The binder covered a largely stranded face of an unannotated protein from Actinomycetes; the sequence used may be only one domain of it. This face mixes hydrophobic side chains with acidic ones, so it offers both greasy packing and partners for positive charge. Structures and binding effects alike were computed with a structure prediction model; none were measured.

Target sequence: MAGMRRTAILGVVLLGALSGCGSLPEKSPPAGVDALVVPTPSPDPADFVADPDGNDWFPLDGEPGEVDGIAAVAVATGSTTDWYAEDTSGNVWWLGRDGEWQAGVDGALAGLAMPAQPRVGDGWRRALADGVVDEVATVIALDDETGLLSVEVVSAIDPDLDRVEVYADGDGLVEP

Starting binder, a 64-residue minibinder: SSILRKYRKIKYKILFYLIRKYSKNYDPKYVIYYYKMLQKDEEYKEIFKKLDYIEKLIIEIESQ

Modelled complex:
């Protein structure tokens, strides 16, 4: 059926129509409908598990450590190291980035990297550190058949950081 | 399993590369829609089947 060359001729019109109607095929996610998952000023260590593993949407694979009394995992991606923790409900929290910010330092606030049970329309703050990071995430699609989750990330300080991330159930981030 | 983890990363890199090439005007907000369209496409669905088959083989081998 629609091969690349057939798609290129009729598909210039059809792909143009699909791409021109690219805002139609999936149900548009509700904007900010559930913003109840909001960062707290500083995480309470009693709310976190001692041996964090992450959740199905954000498994943690890295070096064990600690941030401000909270058991955490240091995850290295290239030259960047991020610190994550797991709360007693299975939500994954982002506690800081080496050389950039840390929750509880200079007024910086942790937020969520990934809720344990994300739903379309869920929104949360990823982190807030004045002049360093200010990101909000929204689940824009979740498909049980494919096991894929799309999250729109918006930066209040740098619009070039706005992006859509794709996560796979059990694997975590698959399209940054 | 490190082999399964490495394979899955390769699988997703291939699939998302194909999705971006398939879509003339790629909009990342619709990436899952594009994924499902390619899964059903007569030309591309065989690629999905092969990638899934290889994954199943790796799982089977590692379960021994």

On the target, the hydrophobic part of the site included L148, L149, V164, V166, A168 and V174. The acidic part included D61, D143, E145, E152, D171 and E175. The starting binder met them with its first two helices and the loop between them. From helix 1, Y12 packed on L148, A168 and V174, and F16 on V166, V174 and E175, while R5, R8 and R20 formed salt bridges with D61, D171 and E175. In the loop, P28 lay against V164 and K29 paired with E152. From helix 2, V31 touched V166, I32 packed on A141, D143, L148 and L149, Y35 on T146 and L148, and K36 paired with D143 and E145. Helix 3 had no steady contact with the target. This design was the first reference.

## Round 1: positions 12 and 42

The substitutions were Y to K at position 12, in helix 1, and E to P at position 42, in helix 3. Predicted binding was greatly reduced, and the reference stayed. Y12 had packed on the target's L148, A168 and V174, whereas E42 had touched nothing there. With both changes the model no longer placed the binder confidently. A charged lysine probably suits that hydrophobic patch less well than an aromatic ring, though the proline may have contributed.

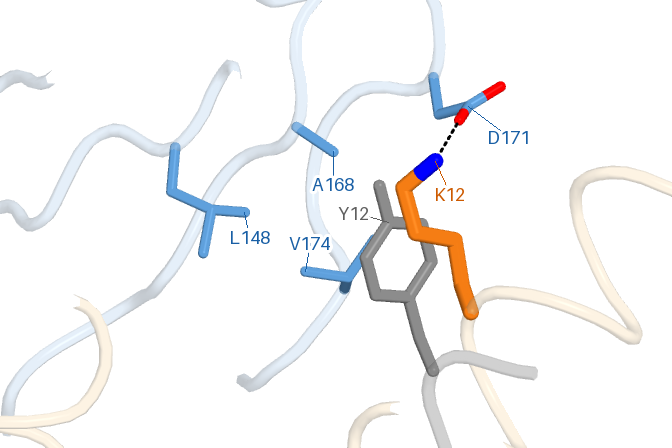
Y to K at position 12 of the binder, old side chain gray and new one orange, with target residues L148, A168, D171 and V174 in blue. Throughout, dashed lines are the polar contacts of just the one model drawn; some don't hold up in repeat predictions, and the text doesn't count them.

## Round 2: positions 23, 31 and 41

This round combined S to N at position 23, V to Q at position 31 and D to N at position 41. The trio was computed to be strongly unfavorable, so none was kept. Only V31, in helix 2, had met the target, packing on V166; S23 and D41 sat in loops away from it. No dependable pose remained, and the contacts do not show which change was responsible.

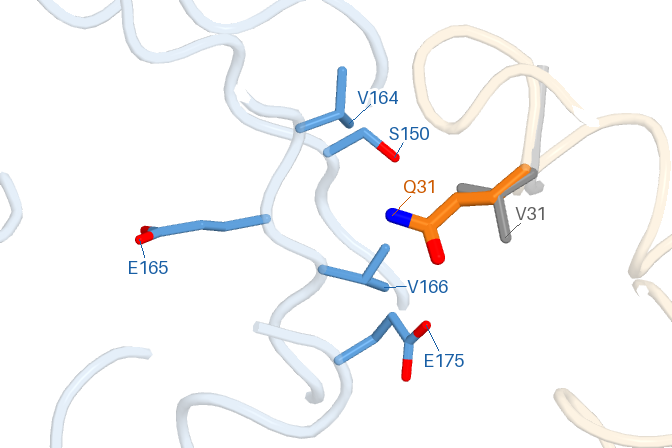
V to Q at position 31, laid onto the earlier design's pose, with target residues S150, V164, E165, V166 and E175.

## Round 3: positions 20 and 32

Here R became W at position 20, in helix 1, and I became M at position 32, in helix 2. The pair underperformed the reference in silico by a wide margin and was dropped. R20 had formed a salt bridge with the target's E175, and I32 had packed on A141, D143, L148 and L149. Tryptophan carries no positive charge to pair with E175, which may explain part of the loss; methionine's share cannot be separated.

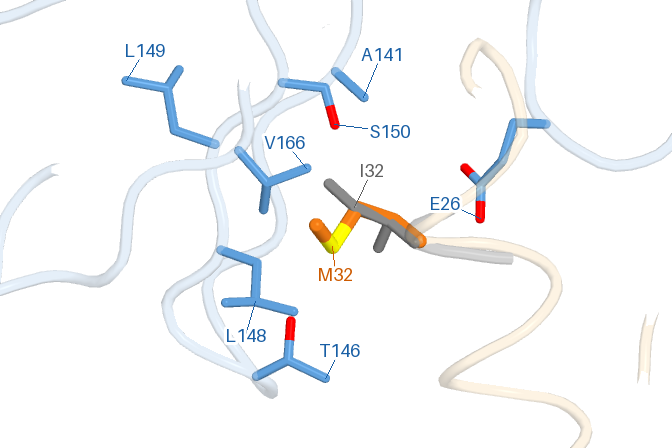
I to M at position 32, laid onto the earlier design's pose, with target residues E26, A141, T146, L148, L149, S150 and V166.

## Round 4: positions 12, 41 and 43

Y to L at position 12 was joined by D to E at position 41 and E to T at position 43. Predicted affinity decreased, and the reference was unchanged. The new L12 packed on the target's A168 and D171, giving up L148 and V174. Positions 41 and 43 lacked target contacts before and after. The pose also shifted: K29 lost its salt bridge with E152, I32 its packing on L149, and K36 its packing on D143. Leucine is hydrophobic but smaller than tyrosine, so it may have filled this patch less fully.

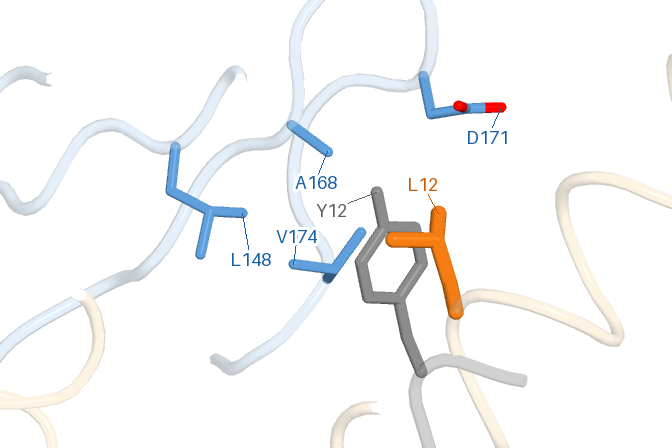
Y to L at position 12, with target residues L148, A168, D171 and V174.

## Round 5: positions 8 and 42

The substitutions were R to Y at position 8, in helix 1, and E to P at position 42, in helix 3. Together they were computed to be highly unfavorable, and neither was carried forward. R8 had both packed on the target's D171 and formed a salt bridge with it; E42 had no target contact. The binder could no longer be placed with confidence. Tyrosine cannot replace arginine's positive charge beside D171, a likely factor, but the proline came along too.

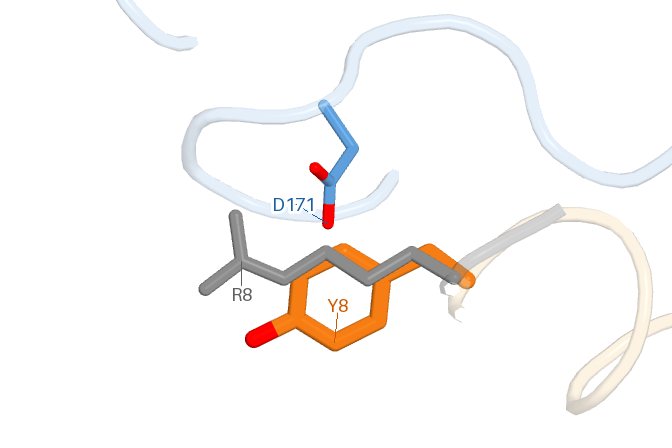
R to Y at position 8, laid onto the earlier design's pose, with target residue D171.

## Round 6: positions 25 and 31

N to D at position 25, in the loop, was paired with V to A at position 31, in helix 2. Predicted binding fell sharply, leaving the reference in place. N25 had made no steady contact, while V31 had packed on the target's V166. Alanine's smaller side chain offers less packing surface, which may have mattered, but the new pose was too uncertain to read, and the added charge at position 25 remains a possible cause.

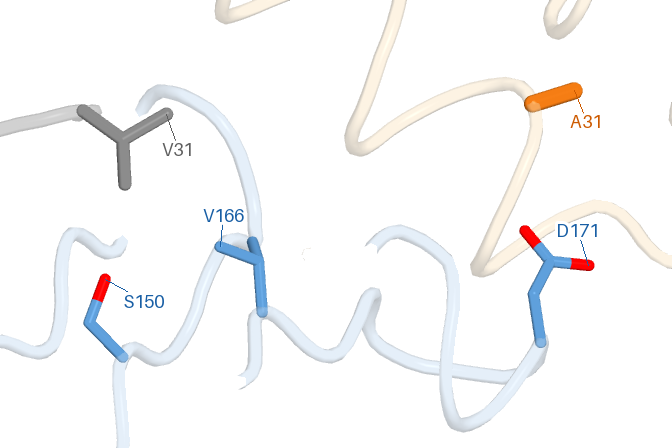
V to A at position 31, laid onto the earlier design's pose, with target residues S150, V166 and D171.

## Round 7: positions 30 and 35

Both tyrosines, at position 30 in the loop and position 35 in helix 2, were changed to F. The double substitution vastly underperformed the reference in silico and was rejected. Y35 had packed on the target's T146 and L148; Y30 had not touched the target. Each change removes only a hydroxyl group, and the known contacts do not explain why the confident pose was lost.

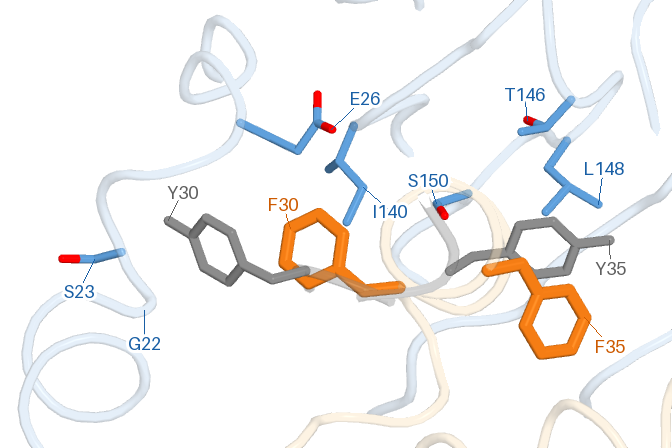
Y to F at positions 30 and 35, laid onto the earlier design's pose, with target residues G22, S23, E26, I140, T146, L148 and S150.

## Round 8: positions 31 and 46

This round brought V to Q at position 31, in helix 2, and E to P at position 46, in helix 3. The pair outperformed the reference in silico by a wide margin, and both substitutions were carried forward. Q31 still packed on the target's V166 and added a hydrogen bond to the backbone of V164. Position 46 had no target contact in either design. In the shifted pose, K9 gained hydrogen bonds to the backbones of D171 and L173, while F16 lost its packing on V174. Glutamine's polar side chain can bond in a way valine's cannot, a plausible part of the gain, although the proline's effect was not isolated.

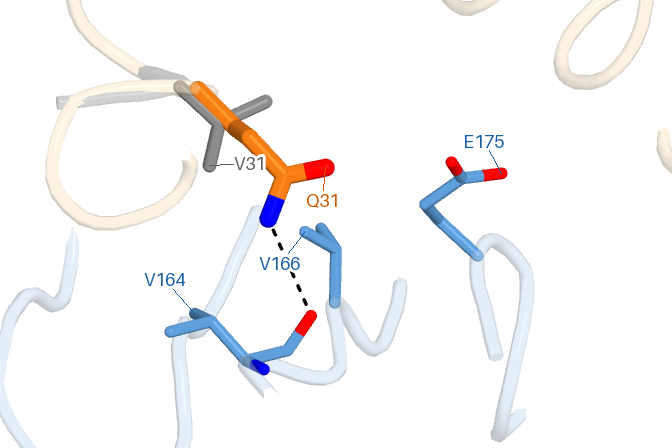
V to Q at position 31, the old binder laid onto the new pose, with target residues V164, V166 and E175.

## Round 9: positions 39, 43 and 53

Q to L at position 39, E to K at position 43 and Y to E at position 53 were added to the new reference. Predicted affinity increased, and all three were kept. Position 39, in helix 2, only grazed the target's T146 before and after; positions 43 and 53, in helix 3, stayed clear of the target. The visible change was elsewhere: as the pose shifted, R5 gained packing on P59 and D61 and a hydrogen bond to the backbone of G170. The contacts do not show which substitution prompted this.

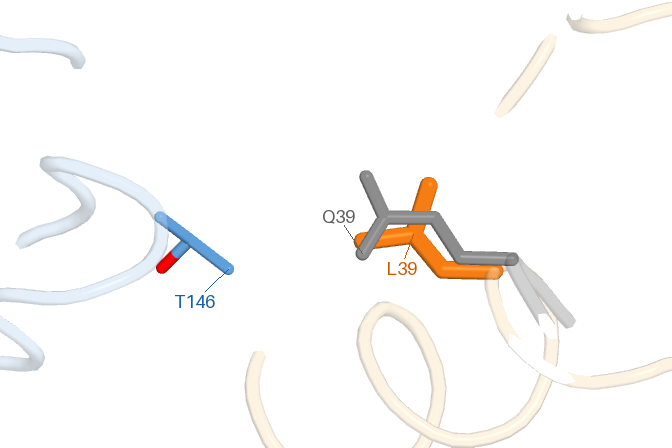
Q to L at position 39, the old binder laid onto the new pose, with target residue T146.

## Round 10: positions 33 and 63

Y became K at position 33, in helix 2, and S became A at position 63, in helix 3. Predicted binding was essentially unchanged, so the reference stood and neither was adopted. Neither position had a steady target contact before or after, which fits the small effect, despite some movement of the pose.

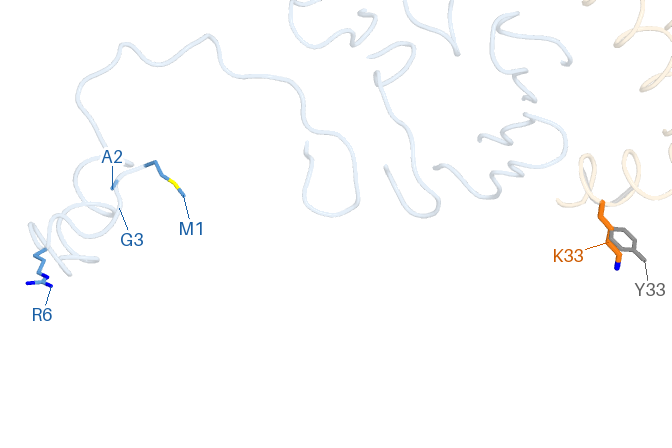
Y to K at position 33, with target residues M1, A2, G3 and R6.

## Round 11: positions 3, 15 and 47

Three hydrophobic swaps were made: I to L at position 3, L to I at position 15 and I to V at position 47. As a set they were computed to be strongly unfavorable, and the reference was retained. None of these residues had touched the target, so lost contacts at these positions cannot explain the uncertain pose. Disturbed packing within the binder is possible, but unproven.

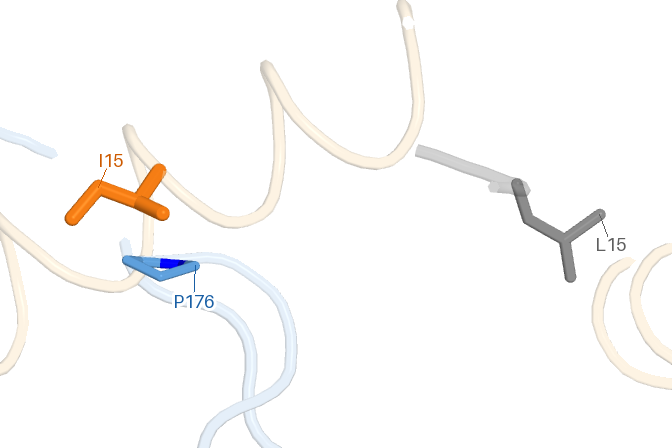
L to I at position 15, laid onto the earlier design's pose, with target residue P176.

## Round 12: positions 5, 16 and 36

The substitutions were R to F at position 5, F to M at position 16 and K to N at position 36. Predicted affinity dropped steeply, and none was kept. R5 had held D61 by a salt bridge, bonded to the backbone of G170 and packed on P59, D61 and D171. F16 had packed on V166 and E175, and K36 had paired with D143 and E145. Losing two positive charges facing acidic target residues is a reasonable explanation, but the three effects cannot be separated.

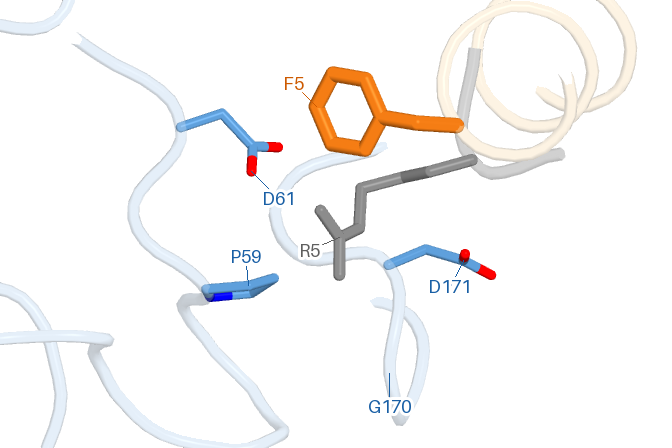
R to F at position 5, laid onto the earlier design's pose, with target residues P59, D61, G170 and D171.

## Round 13: positions 9, 31 and 35

K to R at position 9 came with Q to I at position 31 and Y to F at position 35. The combination was far less favorable in silico than the reference, which stayed. K9 had bonded to the backbones of the target's D171 and L173, Q31 to that of V164, and Y35 had packed on T146 and L148. Isoleucine cannot make glutamine's side-chain hydrogen bond, one possible reason among three changes.

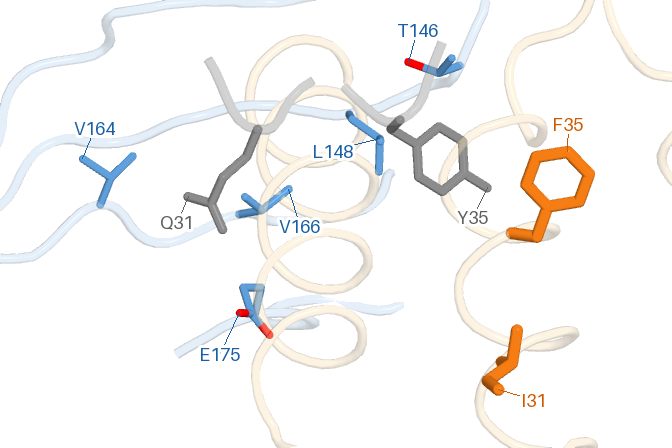
Q to I at position 31 and Y to F at position 35, laid onto the earlier design's pose, with target residues T146, L148, V164, V166 and E175.

## Round 14: positions 9 and 32

K to R at position 9 was combined with I to Y at position 32. Predicted binding was severely reduced, and the reference held. I32 had packed on the target's A141, D143, L148, L149 and S150, while K9 had bonded to the backbones of D171 and L173. Tyrosine is much bulkier than isoleucine and may not fit the same space, though the change at position 9 could also have contributed.

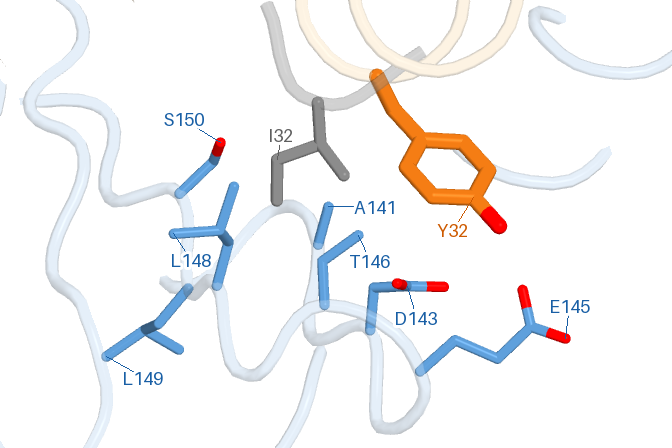
I to Y at position 32, laid onto the earlier design's pose, with target residues A141, D143, E145, T146, L148, L149 and S150.

## Round 15: positions 9, 16 and 28

This round joined K to R at position 9, F to A at position 16 and P to K at position 28. It was computed to be very unfavorable, and nothing was carried forward. F16 had packed on the target's V166 and E175, P28 on V164, and K9 had held its two backbone bonds. Alanine removes the whole aromatic ring at position 16, probably costing packing, but no single change can be blamed.

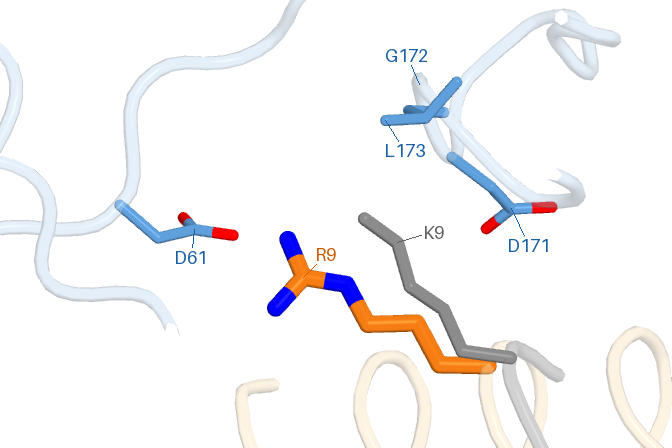
K to R at position 9, laid onto the earlier design's pose, with target residues D61, D171, G172 and L173.

## Round 16: positions 15 and 30

L to I at position 15, in helix 1, was tried with Y to N at position 30, in the loop. Predicted binding held level, and the reference was not replaced. Neither residue met the target before or after. Elsewhere, F16 gained packing on V174, while R5 lost its packing on D61 and D171 and its bond to the backbone of G170. These gains and losses may have roughly offset each other.

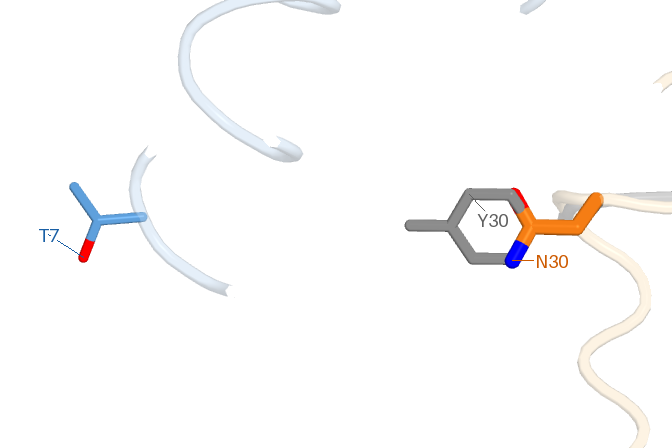
Y to N at position 30, with target residue T7.

## The resulting design

The best design overall was the reference set in round 9. It carried Q31, L39, K43, P46 and E53, and its predicted binding was far better than the starting binder's.

Final binder: SSILRKYRKIKYKILFYLIRKYSKNYDPKYQIYYYKMLLKDEKYKPIFKKLDEIEKLIIEIESQ

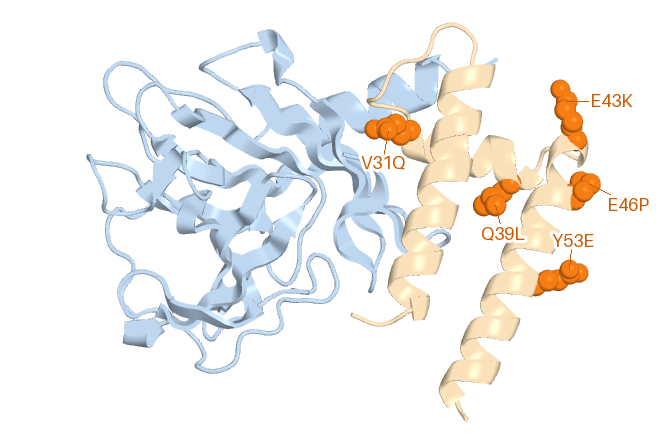
The whole final complex, target pale blue and binder pale orange, with the side chains that differ from the start as orange spheres.

## What this target wants from a binder

The predictions favor positive charge opposite the target's acidic residues: R5 for D61, R8 for D171, R20 for E175, K29 for E152, and K36 for D143 and E145. Every round that removed one of these charges did much worse, though always with other changes present, and K29 was never varied.

Between these charges, the predictions favor well-fitted hydrophobic groups. Position 12 favored tyrosine over lysine or leucine, and position 16 phenylalanine over methionine or alanine. I32 and P28 also belonged to the best interface, and their replacements appeared only in losing combinations. Y35 is best kept, since both rounds changing it to phenylalanine failed, for reasons the contacts leave open.

Position 31 can use a polar side chain that also packs: glutamine featured in the large gain, yet also in an early failure with different partners, so its benefit depends on context. K9 is best left as lysine, because arginine appeared in three failed combinations.

Away from the target, caution is still warranted. Proline at position 42 accompanied two failures, while proline at position 46 was part of an improvement. Positions 15, 30, 33 and 63 tolerated some changes, but position 15 also took part in a failed set. No substitution was tested alone, so each lesson is a lead rather than a proven rule.